Student: The target is a zinc-ribbon domain-containing protein from Eubacteriales, possibly just one domain of it. The site is mostly loops, with a little helix and strand, and the binder is a 91-residue minibinder.

Target sequence: MTRPDSPAFNAPHRLLCRGKGWQAVFSCGLCGKEYAVCVPQADQPEQALTLAAAEAKLHFNWCRHCGAWVCDEHFNENRGLCTRCAPRICAACGAGVPAGDQFCTVCGAVQFEPSRHP

Starting binder: GPLVEVEIEVDKKGRVKVEVEAKNGLKAYVEDIRVEDYQVSILVRVSNGRYVFVLAMIDLKEKEAIVKQRVYSKNGKRLPEVRYEIKVKIQ

Folding the sequences together gives this model.
């Protein structure tokens, strides 16, 4: 199996013609939350999709375990994985940790632990 | 210019070096670096009590990166209005 040089952006999508130009709608791989990109200057649907994907990619996160591209709400940034693969659970006390918090609100434990230096 | 700057250097083999710089009497320290597959995660501590978490997803073929940063107060609460400069150099 050939190792890829980078993860491909493969979020589910659809392309719509909406008055002026094109609209591409990309969906979170876990919850289906949509991110729409309007490309009014694209001449062809392939061009529209390419330009829209480049913009949309910045608003999704790649799970290095399952390969899904997910919204911020479903990405555990401390683990680099989607919340299906790595739920936001405090390692010290087991409580749920809200998105964006680096300290457990129940026990105070830091959620981004220093890695051991290689 | 920016008060804090984080520079990430990635070589052809995927090795990562991180340097930080701060201005206006501030100091910045790299607390942790994690490199897993194409993801580089960095935790930076700033002498004013803030933390900067940087996540960079590296494309070695195109020599590009998708970079996200989140700045936190000393109490771990996100400060979404605060942004520092993140530079990525891919060899």
């Amino acid at each position: 199996m050939t190792r890829p040089d980078s993860p491909a952006f493969n979020a589910p999508h659809r392309l719509l013609c909406r008055g002026k130009g094109w609209q591409a709608v990309f969906s979170c791989g876990l919850c289906g939350k949509e991110y729409a990109v309007c490309v009014p200057q694209a001449d062809q649907p392939e061009q529209a999709l390419t330009l829209a994907a480049a913009e949309a990619k910045l608003h999704f996160n790649w799970c290095r375990h399952c390969g899904a591209w997910v919204c911020d709400e479903h990405f555990n940034e401390n683990r680099g994985l989607c919340t299906r693969c790595a739920p936001r659970i405090c390692a010290a006390c087991g409580a749920g940790v809200p998105a964006g918090d680096q300290f457990c609100t129940v026990c105070g434990a830091v959620q981004f632990e220093p890695s051991r230096h290689p | 210019g920016p008060l804090v700057e984080v520079e990430i250097e990635v070589d052809k083999k995927g090795r990562v070096k991180v340097e930080v710089e701060a201005k206006n009497g501030l100091k910045a320290y790299v607390e942790d670096i994690r490199v897993e597959d194409y993801q580089v995660s960095i935790l930076v501590r700033v002498s004013n009590g803030r933390y900067v978490f940087v996540l960079a997803m590296i494309d070695l073929k195109e020599k590009e990166a998708i970079v996200k940063q989140r700045v936190y107060s000393k109490n771990g609460k996100r400060l979404p209005e605060v942004r520092y400069e993140i530079k990525v150099k891919i060899q």

Tutor: Every structure and binding verdict here comes from computation, not experiment.

Student: Binder Tyr38 lies against the target's Asp5, Ser6, Pro7 and Trp62, hydrogen-bonding to Pro4's backbone. Gln39 bonds to the backbones of target Trp62 and Gly80. Is the binder improved by p.Tyr38His + p.Gln39Arg?

Tutor: It appears not; predicted binding worsens greatly, and no reliable complex emerges. A smaller ring may cover less surface, and arginine may be repelled by nearby target Arg64.

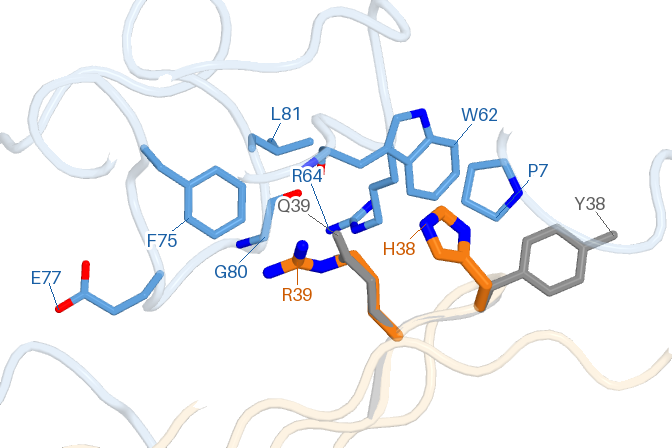
Binder p.Tyr38His + p.Gln39Arg near target Pro7, Trp62 and Arg64, with old side chains gray, new ones orange and target residues blue. Throughout, dashed lines are the polar contacts of just the one model drawn; the discussion ignores those that don't recur across predictions.

Student: Ser41 touches target Phe112, Leu55 meets target Phe75, Arg78 grazes target Gly100, and Gln91 has no steady partner. Should I expect p.Ser41Glu + p.Leu55Phe + p.Arg78Asp + p.Gln91Asn to leave binding intact, or change it?

Tutor: Change it, much for the better, by prediction; this becomes the working design. The binder shifts, with Glu41 and Phe55 keeping the old partners and Asp78 and Asn91 making no lasting contact. Phe55 may offer target Phe75 a broader, aromatic surface, though no edit is isolated.

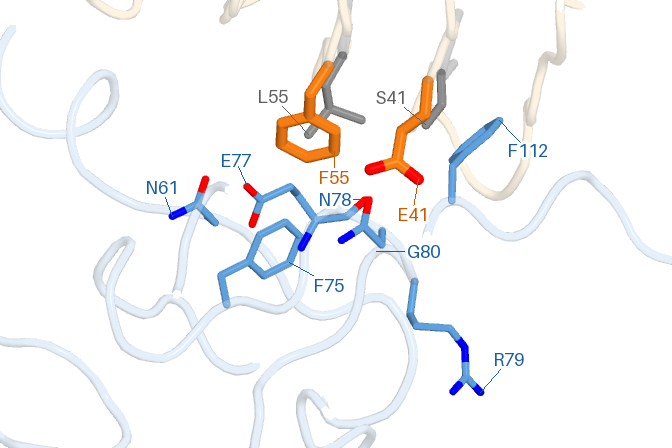
Binder p.Ser41Glu + p.Leu55Phe near target Phe75 and Phe112.

Student: Leu60 makes a backbone hydrogen bond with target Ser6. Lys68 bonds to target Asn61 and forms a salt bridge with Asp72. Does p.Leu60Pro + p.Lys68Gln favour or disfavour binding?

Tutor: It strongly disfavours predicted binding, leaving the pose uncertain. Proline lacks a backbone NH and glutamine lacks charge, so both attachments could suffer.

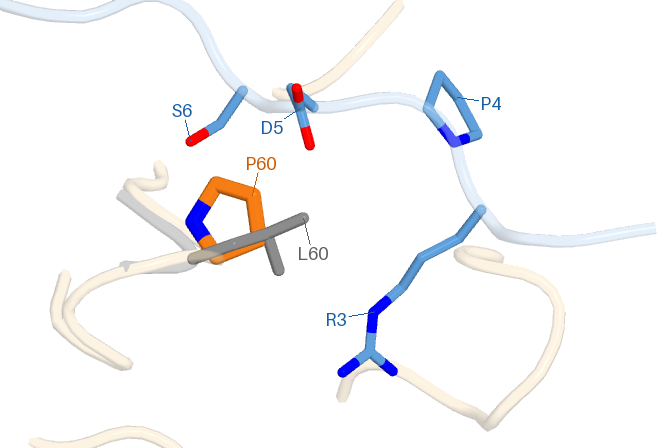
Binder p.Leu60Pro near target Asp5 and Ser6.

Student: Leu43 brushes target Phe112, while Phe53 rests on the target's Glu77, Gln102 and Phe112. Phe55 meets target Phe75, and Arg70 target Gly100. Is p.Leu43Lys + p.Phe53Tyr + p.Phe55Met + p.Arg70Tyr an improvement?

Tutor: It appears not; modelled binding is far worse, without a dependable placement. Adding a charge and a hydroxyl beside target Phe112 may spoil nonpolar packing.

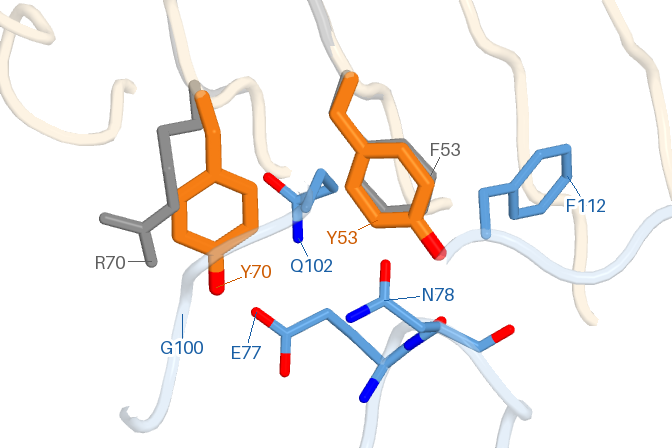
Binder p.Phe53Tyr + p.Arg70Tyr near target Glu77, Gly100 and Phe112.

Student: Ile33 skims target Phe112, Pro114 and Ser115. Tyr38 and Leu60 contact the target's N-terminal loop, and Phe55 its Phe75. Should I expect p.Ile33Val + p.Tyr38Asn + p.Phe55Met + p.Leu60Pro to change binding?

Tutor: Yes, much for the worse in the prediction, which finds no convincing pose. Losing aromatic surface and altering the loop backbone could each contribute.

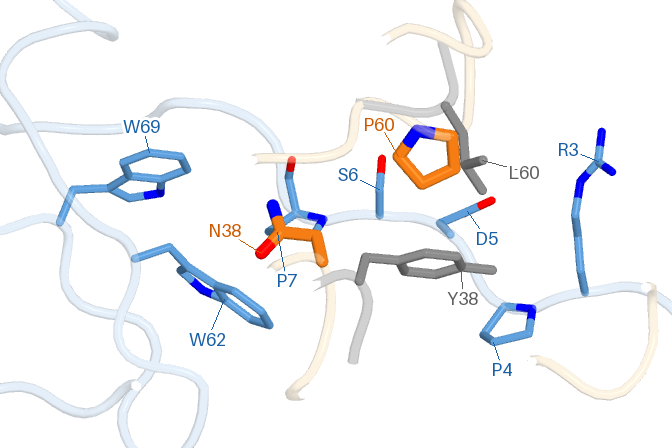
Binder p.Tyr38Asn + p.Leu60Pro near target Asp5, Ser6 and Pro7.

Student: Tyr38 covers target Asp5 to Pro7, Gln39 bonds to target Trp62 and Gly80, Phe53 meets target Phe112, and Arg70 target Gly100. Comment on p.Tyr38Arg + p.Gln39Arg + p.Phe53Tyr + p.Arg70Ile.

Tutor: It heavily disfavours computed binding, and the arrangement is unresolved. Arg39 again features, perhaps fitting poorly beside target Arg64, but always alongside other edits.

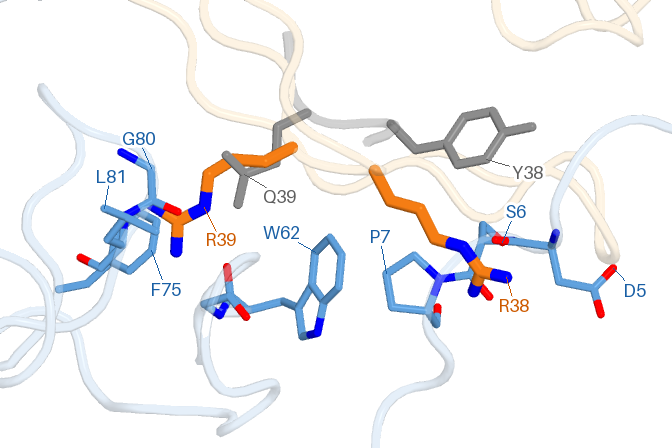
Binder p.Tyr38Arg + p.Gln39Arg near target Ser6, Trp62 and Gly80.

Student: Glu85 forms a salt bridge with target Lys57, and Ile33 lightly touches target Phe112. Is the binder improved by p.Ile33Val + p.Glu85Asp?

Tutor: It appears not; predicted binding falls sharply, with no trustworthy pose. Both side chains merely shorten, and the contacts don't explain so large a drop.

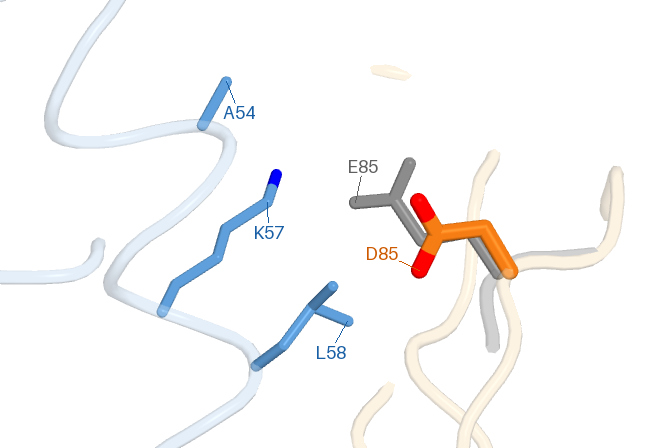
Binder p.Glu85Asp near target Lys57 and Leu58.

Student: Ile42 just reaches target Phe112, and Asp59 just reaches target Ser6. Would p.Ile42Phe + p.Asp59Tyr leave binding intact?

Tutor: No, it is predicted to become far worse, and the binder isn't placed with confidence. The bulky rings might crowd the interface or disturb the binder's fold.

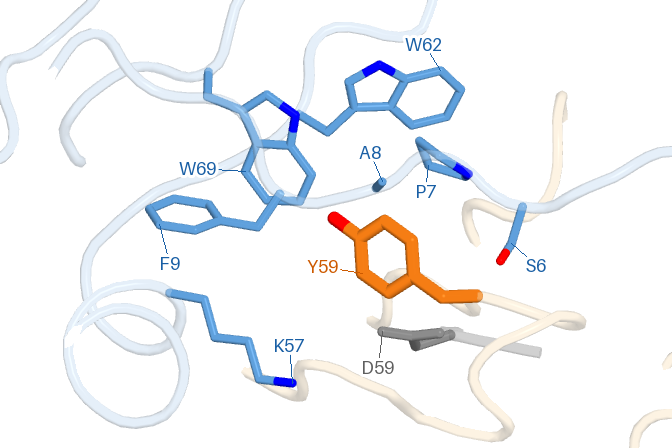
Binder p.Asp59Tyr near target Ser6, Pro7 and Lys57.

Student: Ile33 sits at the edge of target Phe112, while Phe53 lies against it, Glu77 and Gln102. Does p.Ile33Thr + p.Phe53Gln favour binding?

Tutor: It disfavours modelled binding by a wide margin, yielding no credible complex. Removing the ring beside target Phe112 is a plausible cause.

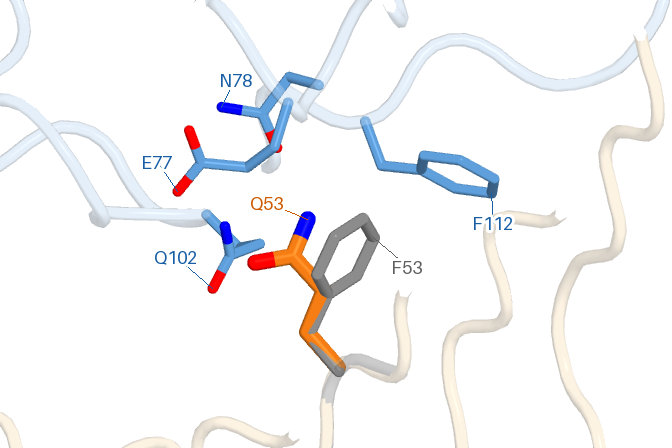
Binder p.Phe53Gln near target Glu77, Gln102 and Phe112.

Student: Ile33, Glu41 and Phe53 all border target Phe112. Arg83 bonds to target Leu58's backbone and pairs with Asp72. Is p.Ile33Tyr + p.Glu41Arg + p.Phe53Ile + p.Arg83Tyr an improvement?

Tutor: It appears not; predicted binding is much poorer. The binder moves, both new tyrosines lack steady partners, and Ile53 keeps only target Phe112. Arg41 gains a salt bridge with target Glu113 but approaches Arg64. That repulsion and the lost Arg83 bonds may outweigh the gain.

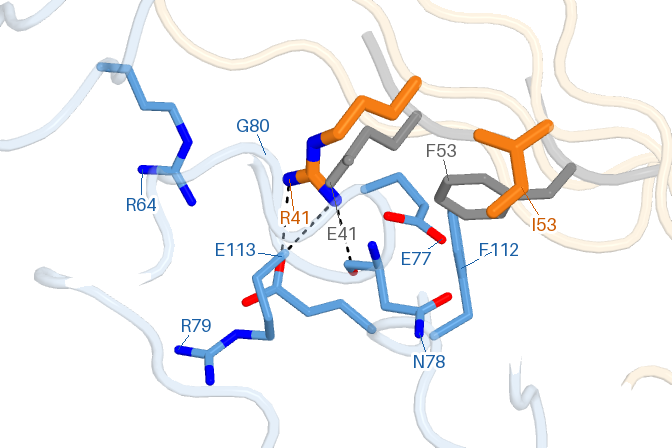
Binder p.Glu41Arg + p.Phe53Ile near target Arg64, Phe112 and Glu113.

Student: Arg34 rests on target Phe112 and Pro114, near the like-charged Arg64. Phe55 meets target Phe75. Should I expect p.Arg34Lys + p.Phe55Asp to change binding?

Tutor: Yes, much for the worse as computed, with no settled pose. Aspartate against an aromatic ring is probably costly to bury.

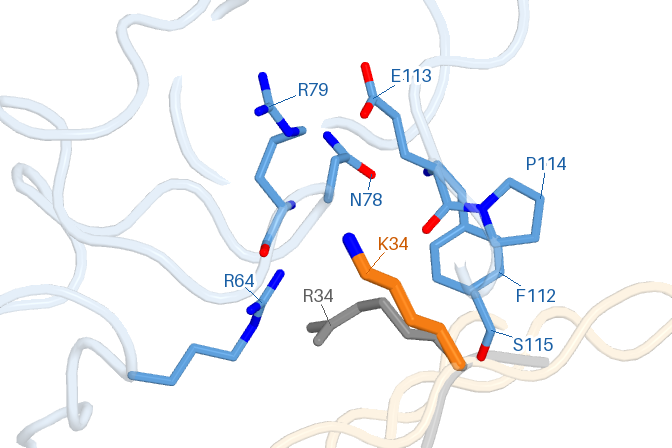
Binder p.Arg34Lys near target Arg64, Phe112 and Pro114.

Student: Val10 has no steady target contact, and Arg70 lies against target Gly100. Comment on p.Val10Asp + p.Arg70Gln.

Tutor: It strongly disfavours predicted binding, and the placement is unreliable. Aspartate might destabilise the binder's first strand, while glutamine removes positive charge near target Glu77.

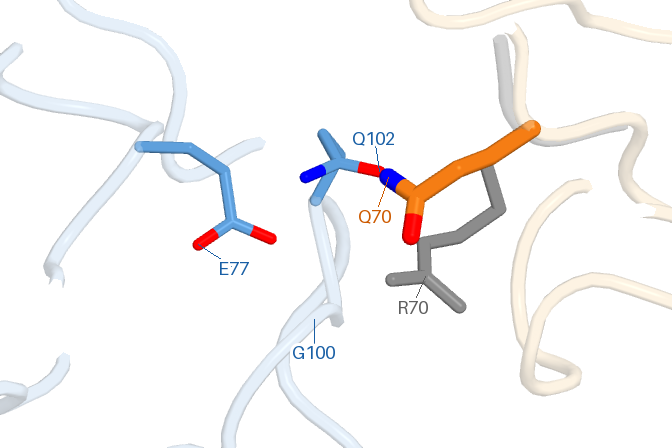
Binder p.Arg70Gln near target Glu77 and Gly100.

Student: Gly14 grazes target Arg3, and Asp32 touches target Phe112 and Pro114. Glu36 pairs with target Arg64, while Glu81 sits near the like-charged target Asp72. Is the binder improved by p.Gly14Arg + p.Asp32Leu + p.Glu36Gln + p.Glu81Gln?

Tutor: It appears not; modelled binding worsens greatly, without a clear pose. Any relief near target Asp72 may be outweighed by neutralising Glu36 and putting arginine near target Arg3.

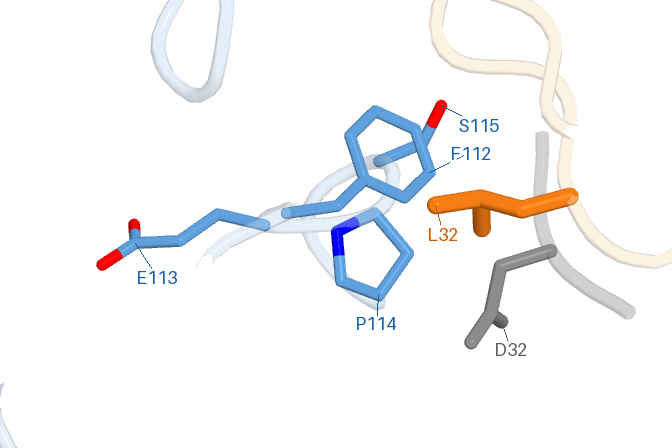
Binder p.Asp32Leu near target Phe112 and Pro114.

Student: Arg34 and Glu41 both touch target Phe112, whereas Asp11 and Ile90 have no regular partners. Would p.Asp11Glu + p.Arg34Ile + p.Glu41Arg + p.Ile90Thr leave binding intact?

Tutor: No, the prediction is far worse. In a shifted pose, Ile34 retains target Phe112 and Pro114, and Arg41 bonds to the backbones of target Asn78, Arg79 and Glu113. But Arg41 again nears target Arg64, and binder Leu60 loses its bond to target Ser6, either of which may hurt.

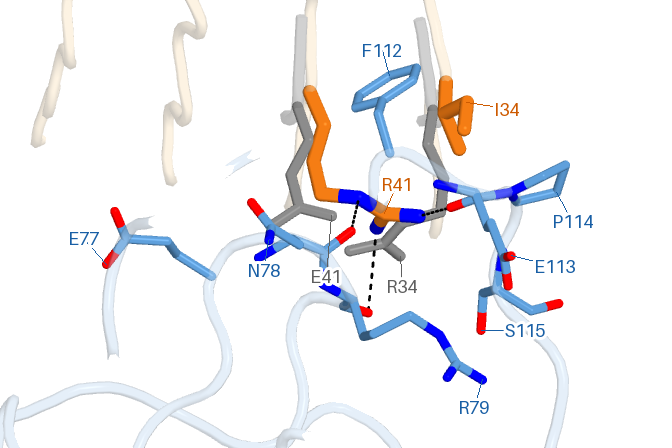
Binder p.Arg34Ile + p.Glu41Arg near target Asn78, Arg79 and Phe112.

Student: Ile33 skims target Phe112, Pro114 and Ser115, and Met57 lies against target Asn61, Trp62 and Trp69. Does p.Ile33Glu + p.Met57Gln favour or disfavour binding?

Tutor: It favours predicted binding, and both edits join the working design. Glu33 remains peripheral, and Gln57 keeps target Asn61 and Trp62. Binder Glu41 gains a bond to target Gly80's backbone, Leu43 reaches target Gln102, and Asp59 replaces Glu85 as target Lys57's partner. The benefit may come from these indirect adjustments.

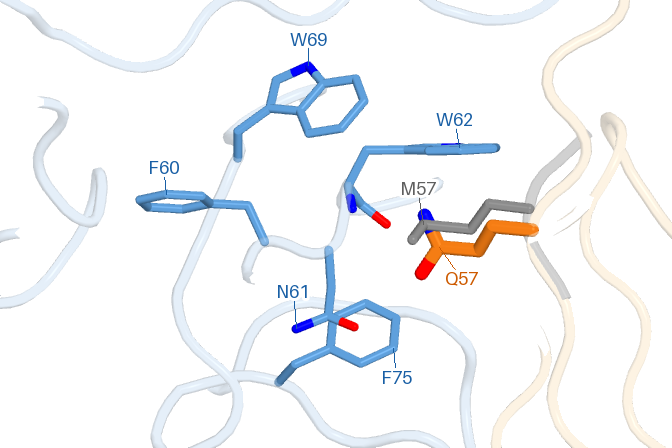
Binder p.Met57Gln near target Asn61, Trp62 and Trp69.

Student: Leu43 now touches target Gln102 and Phe112, and Asp59 pairs with target Lys57. Is p.Leu43Asn + p.Asp59Asn an improvement?

Tutor: It appears not; computed binding drops steeply and the binder shifts. Asn43 has no steady partner, and Asn59 rests on target Ser6 and Pro7 instead. Losing both nonpolar packing and a salt bridge probably explains it.

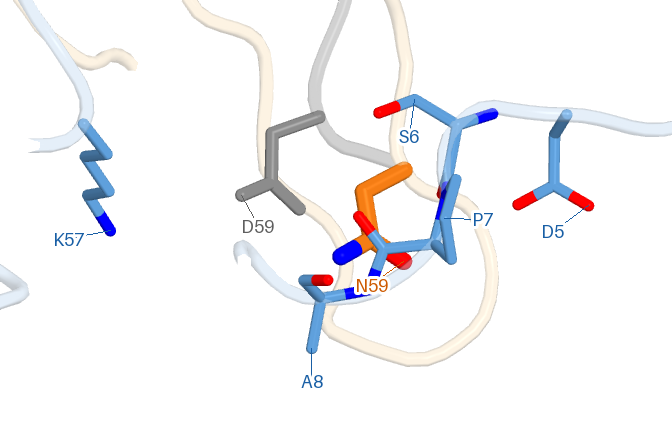
Binder p.Asp59Asn near target Ser6, Pro7 and Lys57.

Student: Which candidate is best overall?

Tutor: The one carrying p.Ile33Glu + p.Ser41Glu + p.Leu55Phe + p.Met57Gln + p.Arg78Asp + p.Gln91Asn. Its modelled interface is confident, and its predicted binding is far better than the starting binder's.

Final binder: GPLVEVEIEVDKKGRVKVEVEAKNGLKAYVEDERVEDYQVEILVRVSNGRYVFVFAQIDLKEKEAIVKQRVYSKNGKDLPEVRYEIKVKIN

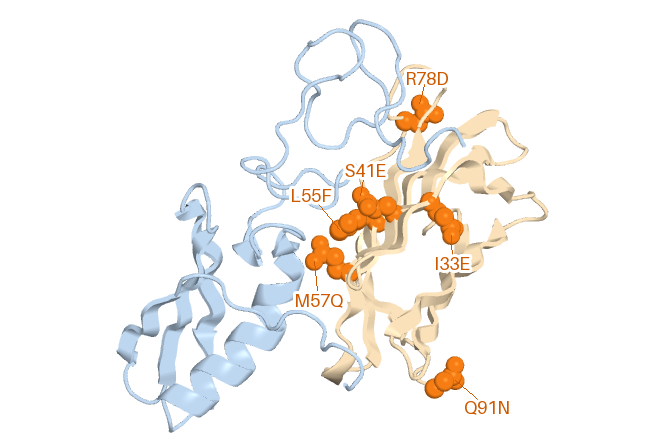
The whole final complex, with the target pale blue, the binder pale orange and side chains that differ from the start as orange spheres.

Student: What does this target want from a binder?

Tutor: The predictions favour nonpolar side chains against its aromatic residues: binder Phe55 on target Phe75, and Leu43 and Phe53 on target Phe112. They favour binder Tyr38 and Leu60 along the N-terminal loop, and Gln39's amide bonding to the backbones of target Trp62 and Gly80.

They also favour matched charges: acidic binder Glu36 and Asp59 for target Arg64 and Lys57, and basic binder Lys68, Arg70 and Arg83 for the target's Asp72 and Glu77 patch.

They argue against arginine at binder positions 39 and 41, proline at 60, polar replacements at 43, 53 and 55, and neutralising those charge pairs. Since every candidate combines edits, each single-position preference remains an inference.